User: The target is a toxin from Actinomycetes.

Target sequence: MYYSPCSTKLTARSTVTVRIHPRVAAKHPEISDDDVRSVFMSALRSRARDTDPVQWVGVGIDGNGRILEFIAVETSDGDWLVFHAMPATKKVLQEIGLRR

Starting binder: ESKKSLENYLRRRLKIAMKYGEKKPGKDAEENMRMYLEGLFEDFGFEVDEKKLRKFLEKIFKEGFEKFSDVIKEILKRFKELIKLVIKELQ

This is the structural model for those sequences.
């Protein structure tokens, strides 16, 4: 079974806020906020971690065909904060079941 | 019915990716698109013929589209072919 929190929330409402933590661009200046929004909104697969608050780790494809990983938390009614995004690592791909 | 649900799910995801795909395809875009599509098919419980998916994408990427969105648009144009060709249950 797979998890897809962004498709459920984003397809239902256009007013869902996706905030992107400034550290993402600071650490990965080649990744724009629109790249992160694209990946989050069209996420291929995501998985809830056993954390508090629950962290959703996922991957998707961005505006020039990169596979990016992200980690996000739900902060209030339907709002999201993406606090990590970068080119997908083997570790995250394995965590969500895309690579052995 | 699950085939219809798969088609709707894939089309929606590809249309979102197309909306943001204004950049030139990156050097790894072909392999990344393969991984993305394979993952979407697998999420719906379908087995993918990886060799046929690679050949399908190779034809499209060889066209040399200047925008990633145009690659996705071509995939969407050939969407019925994609589903029929690469999902083992439908071959």
């Amino acid at each position: 079974m797979y998890y897809s929190p962004c498709s459920t929330k984003l397809t239902a409402r256009s007013t869902v806020t996706v905030r992107i933590h400034p550290r993402v661009a600071a650490k990965h200046p080649e990744i724009s906020d629109d790249d992160v929004r694209s990946v989050f909104m069209s996420a291929l697969r995501s998985r809830a971690r056993d954390t508090d608050p629950v962290q959703w780790v996922g991957v998707g494809i961005d505006g020039n065909g990169r596979i990016l990983e992200f980690i996000a938390v739900e902060t209030s009614d339907g709002d999201w904060l993406v606090f990590h995004a970068m080119p997908a690592t083997k570790k995250v791909l394995q965590e969500i079941g895309l690579r052995r | 019915e699950s085939k219809k649900s798969l088609e709707n799910y894939l089309r929606r995801r590809l249309k979102i990716a197309m909306k943001y795909g204004e950049k030139k395809p990156g050097k790894d875009a072909e392999e990344n698109m393969r991984m993305y599509l394979e993952g979407l098919f697998e999420d719906f419980g379908f087995e993918v013929d990886e060799k046929k998916l690679r050949k399908f994408l190779e034809k499209i990427f060889k066209e040399g589209f200047e925008k990633f969105s145009d690659v996705i648009k071509e995939i969407l144009k050939r969407f019925k072919e994609l589903i029929k060709l690469v999902i083992k249950e439908l071959q």

All structures and binding effects discussed here are computed, not measured.

What does the binder mutation N32A do?

Reply: It is predicted to weaken binding. N32, in the binder's second helix, hydrogen-bonds to the backbone of target G65 and rests against I67. Alanine touches target R66 and I67 but cannot make that bond, which probably explains the loss. The starting design remains the reference.

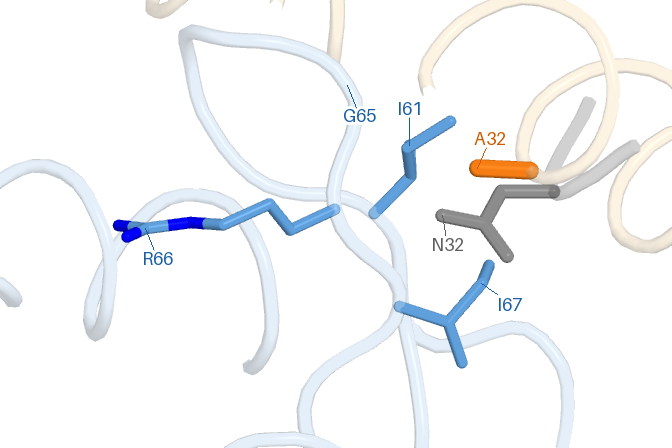
N32A near target G65, R66 and I67, with the old side chain gray, the new one orange and target residues blue. Only one of the repeated predictions is pictured each time, with dashes for its possible hydrogen bonds; the description keeps to bonds found in a majority of the models.

User: What about E22D together with Y36F?

Reply: Predicted affinity is lower. Binder loop position 22 only grazes target G63 with either acid. In helix 2, F36 still lies against target L44 and I61 but lacks the hydroxyl that bonded to the S42 backbone. That is the likelier cost, despite a new bond from binder R13 to the target M41 backbone, though neither mutation is isolated.

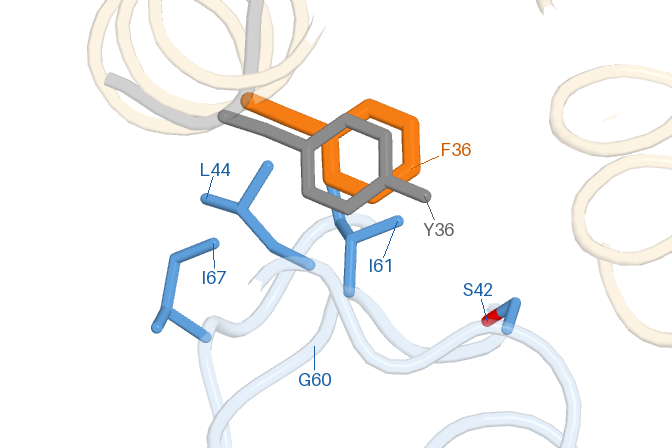
Y36F beside target S42, L44 and I61.

User: And Y36W alone?

Reply: This mutant is far inferior by the score. Tryptophan keeps the contacts with target L44 and I61 but also loses the S42 backbone bond. Its larger ring may fit poorly where tyrosine both packs and donates a hydrogen bond.

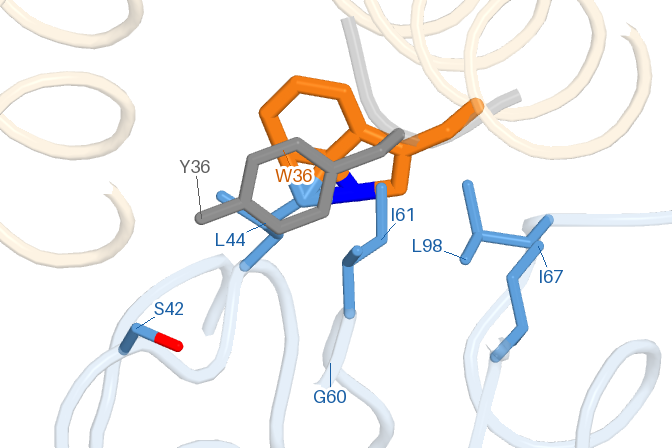
Y36W among target S42, L44, I61 and I67.

User: How do G26S and D43N fare together?

Reply: The pair is computed to be favorable and becomes the reference. In the binder loop, S26 keeps glycine's backbone bond to target N64, adds a side-chain bond to that backbone, and nestles against the residue. In helix 2, N43 trades a salt bridge with target R45 for hydrogen bonds to R45 and the L44 backbone. Either mutation could contribute.

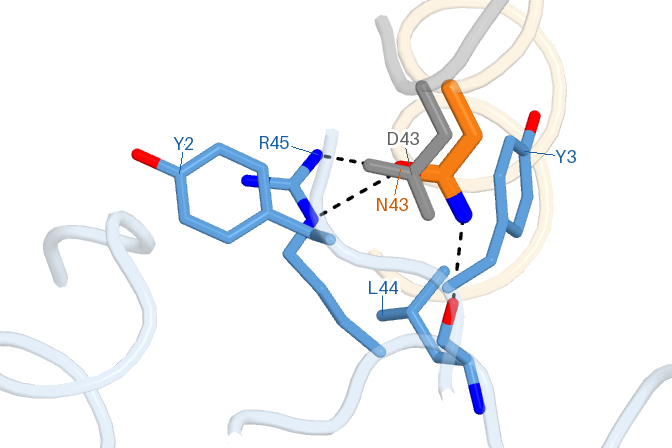
D43N next to target L44 and R45.

User: What happens with E22K?

Reply: Predicted affinity is higher, so K22 joins the reference. The loop glutamate only brushed target G63, whereas lysine forms a salt bridge with D34, suggesting that positive charge suits this acidic patch. Binder K23 also gains a bond to the target E30 backbone, while binder M33 loses contact with target I61.

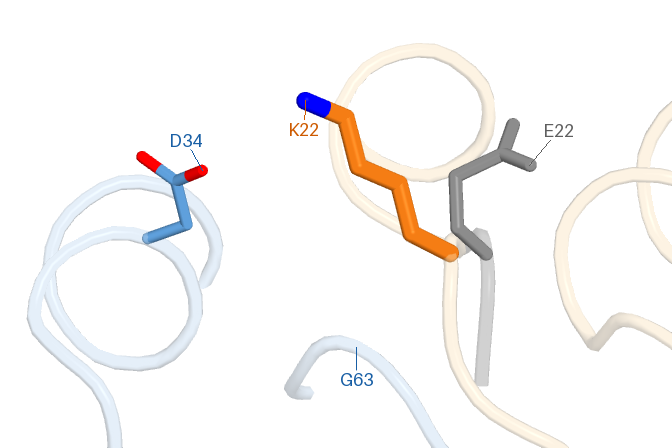
E22K with target D34 and G63.

User: What does N43A do?

Reply: It is expected to be a much weaker binder. Alanine hardly reaches target R45 and forfeits the hydrogen bonds to R45 and the L44 backbone, which appear to anchor this part of helix 2. Binder M35 also loses its contact with target I67.

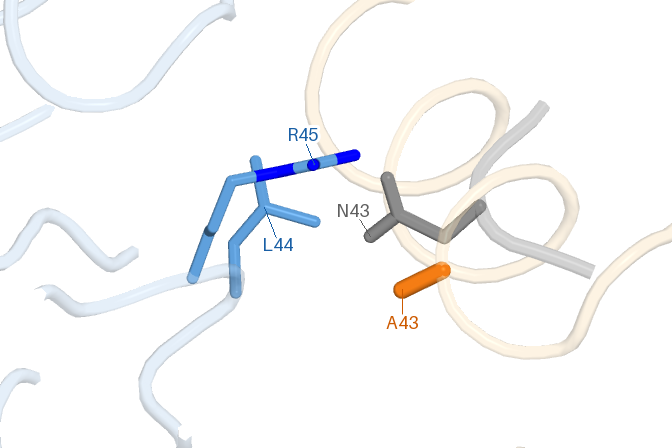
N43A beside target L44 and R45.

User: How about F68Q, in helix 4?

Reply: Predicted affinity is essentially unchanged, and the reference keeps F68. The ring covers target I61, G63, N64 and G65, while glutamine retains only G63 and N64. Binder M33 regains contact with target I61, perhaps compensating.

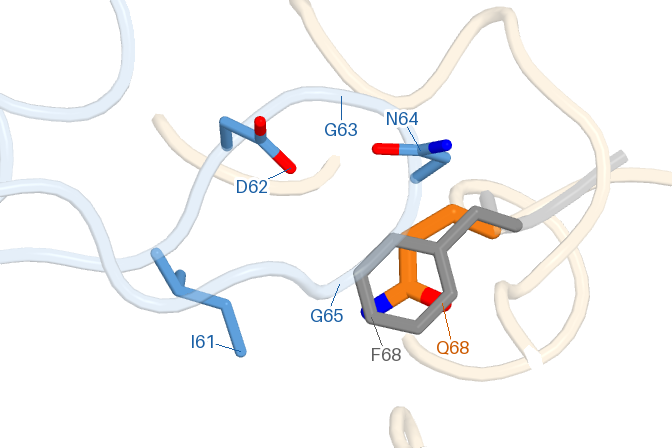
F68Q near target I61, G63, N64 and G65.

User: What if Y36H and L40H are combined?

Reply: They are computed to be strongly unfavorable. In the reference, both helix 2 residues lean on target L44, and Y36 also touches I61 and bonds to the S42 backbone. The mutant cannot be placed reliably on the target, so its contacts are unknown. Histidines may be too polar for this hydrophobic patch, but their separate effects are unresolved.

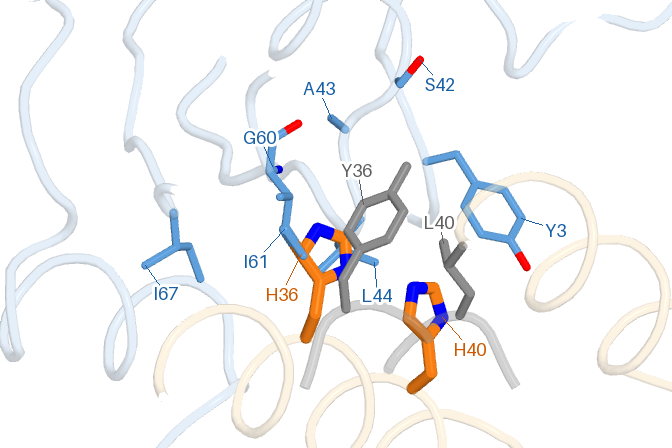
Y36H and L40H with target S42, L44 and I61.

User: And N43D, restoring the starting residue?

Reply: That is predicted to weaken binding greatly. The salt bridge with target R45 returns, but the L44 backbone bond disappears, as does binder K23's bond to target E30; binder M33 regains target I61. Asparagine can donate a hydrogen bond to a backbone carbonyl, which neither aspartate nor alanine can do with its side chain. This suggests that D43N contributed to the earlier paired gain.

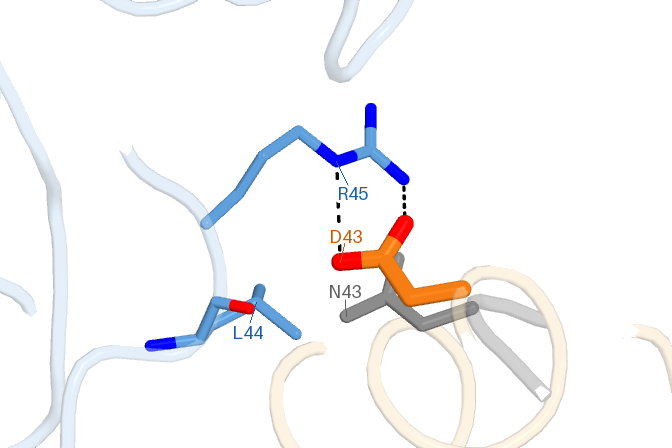
N43D alongside target L44 and R45.

User: What does R13K do in the binder's first helix?

Reply: The mutant is level with the reference by the score, so R13 stays. Like arginine, lysine lies against target S42 and bonds to the A43 backbone. Either long, positive donor seems adequate.

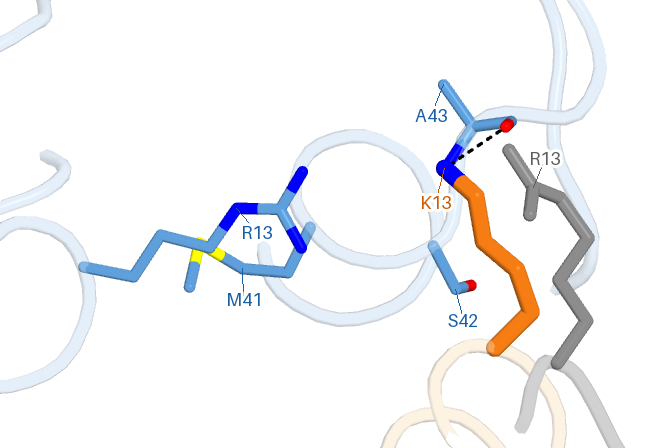
Binder R13K near target M41, S42 and A43.

User: And R13E?

Reply: This one is expected to be a weaker binder. Glutamate only skims target M41, S42 and A43, and the A43 backbone bond is gone, plausibly because the shorter, acidic side chain cannot donate it. Binder K23 also loses its bond to target E30.

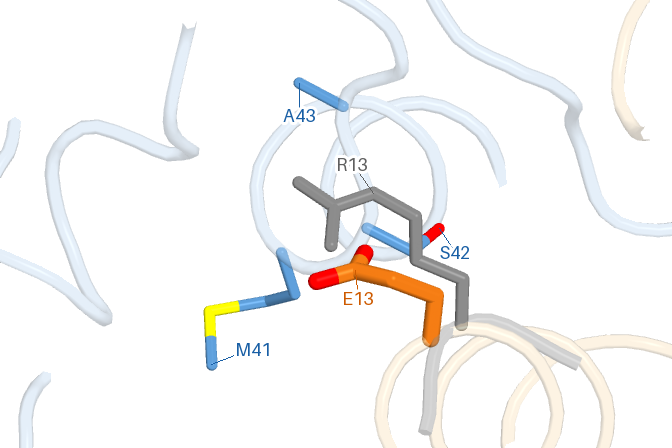
R13E facing target M41, S42 and A43.

User: What about R13G with S26Y?

Reply: Predicted affinity is much lower. G13 loses the bond to target A43 and scarcely meets S42. Y26 keeps the backbone bond to target N64 but gives up serine's other contacts there, resting on R66 instead. Binder Y9 picks up target Y3, S4 and S42, while binder I16, Y20 and K23 lose contacts with target S42, R37 and E30, respectively. Glycine may also destabilize helix 1, but neither mutation can be singled out.

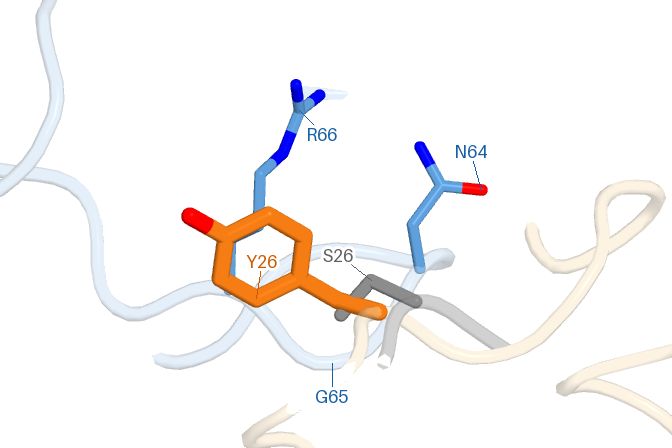
S26Y beside target N64, G65 and R66.

User: How does R13H with Y20K compare?

Reply: It is markedly inferior by the score. H13 still touches target S42 but misses the A43 backbone bond. Binder Y20 lay across target D34, R37 and S38, whereas lysine touches only D34. Binder I16, K23 and S26 lose contacts too, although M33 and M35 gain some. Together, the mutations seem to loosen helix 1 and the following loop from the target.

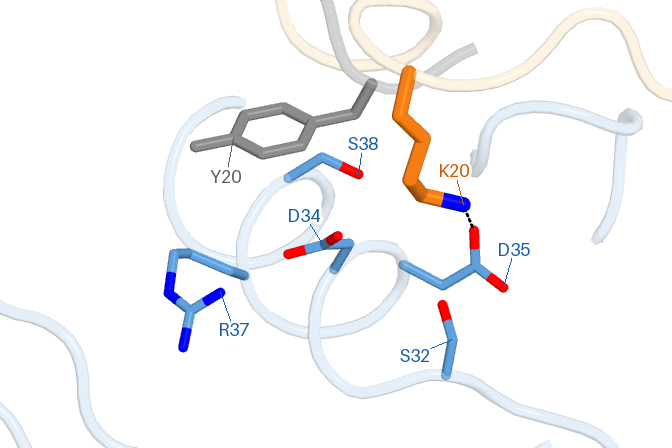
Y20K near target D34, R37 and S38.

User: What is the effect of K23F?

Reply: It is computed to be unfavorable. Phenylalanine preserves the loop's packing against target G63 and N64, but loses the D35 salt bridge and the bonds to the E30 and G63 backbones. These polar contacts apparently outweigh any relief from removing a positive charge near target R66.

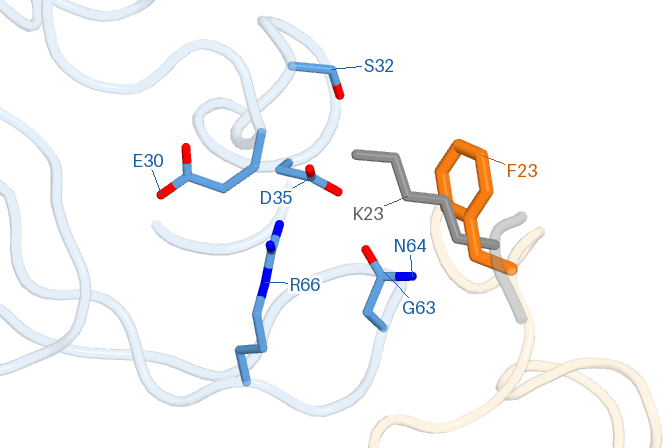
K23F among target E30, D35, G63, N64 and R66.

User: And Y36R?

Reply: It is predicted to weaken binding sharply. No dependable bound arrangement emerges, so arginine's contacts cannot be described. Replacing the ring that sat on target L44 and I61 with a charged group probably suits that nonpolar surface poorly.

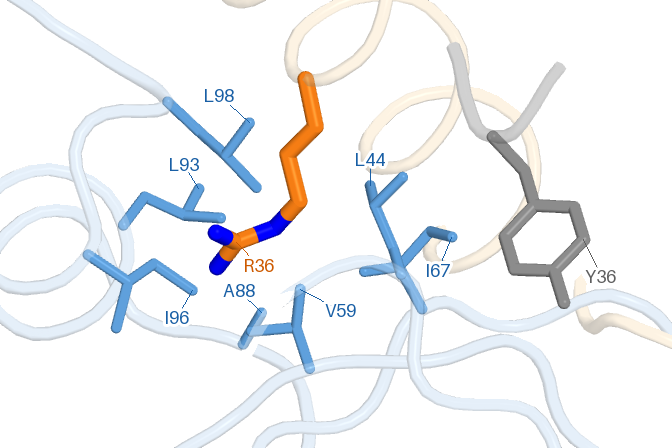
Y36R laid onto the reference's pose, near target L44, I67 and L93.

User: What does M35F do?

Reply: It is predicted to strengthen binding and is carried into the reference. In helix 2, methionine touched only target I67, while phenylalanine reaches L44, I67, L93, L98 and R100. The ring likely fills this mostly hydrophobic surface better. Binder R13 and N32 also gain hydrogen bonds to target S7 and R100, respectively, while binder A29 loses contact with target G65.

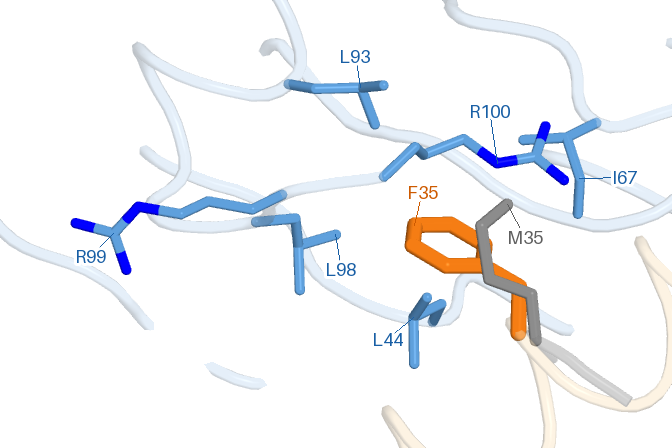
M35F against target L44, I67, L93, L98 and R100.

User: Which design is best overall?

Reply: The one carrying E22K, G26S, M35F and D43N. Its predicted affinity is much higher than the starting design's, and its interface is modelled with confidence.

Final binder: ESKKSLENYLRRRLKIAMKYGKKKPSKDAEENMRFYLEGLFENFGFEVDEKKLRKFLEKIFKEGFEKFSDVIKEILKRFKELIKLVIKELQ

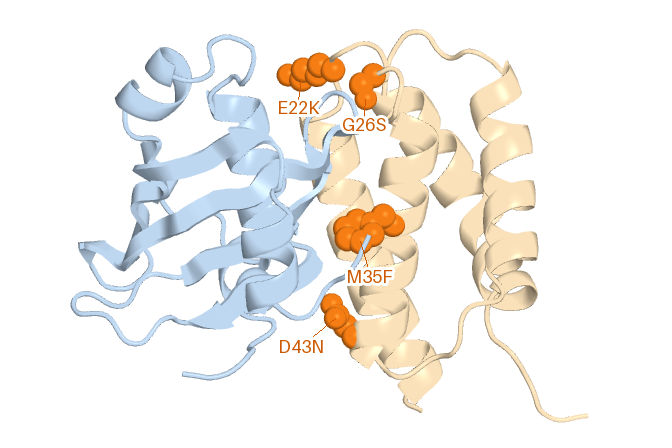
The final complex, with the target pale blue, the binder pale orange and side chains that differ from the start as orange spheres.

User: What does this target want from a binder?

Reply: The predictions favor aromatic packing surrounded by hydrogen bonds to the target's backbone. In binder helix 2, that means F35 and Y36, with L40 alongside, on the hydrophobic surface around target L44, I61 and I67. Asparagines at binder positions 32 and 43 engage the target backbone at G65 and L44.

In helix 1, they favor arginine or lysine at 13 to reach target A43. In the loop, they favor lysines at 22 and 23, near target D34 and D35, although K22's salt bridge is absent from the final model. Binder Y20, S26 and L40 make plausible contacts but are never changed alone, and position 68 tolerates glutamine.

The predictions argue against replacing Y36, trimming either asparagine to alanine, placing an acid at 13 or 43, or exchanging K23's polar contacts for a hydrophobic ring. Even beside the positive target R45, they favor a neutral amide that also bonds to the backbone over a salt bridge alone.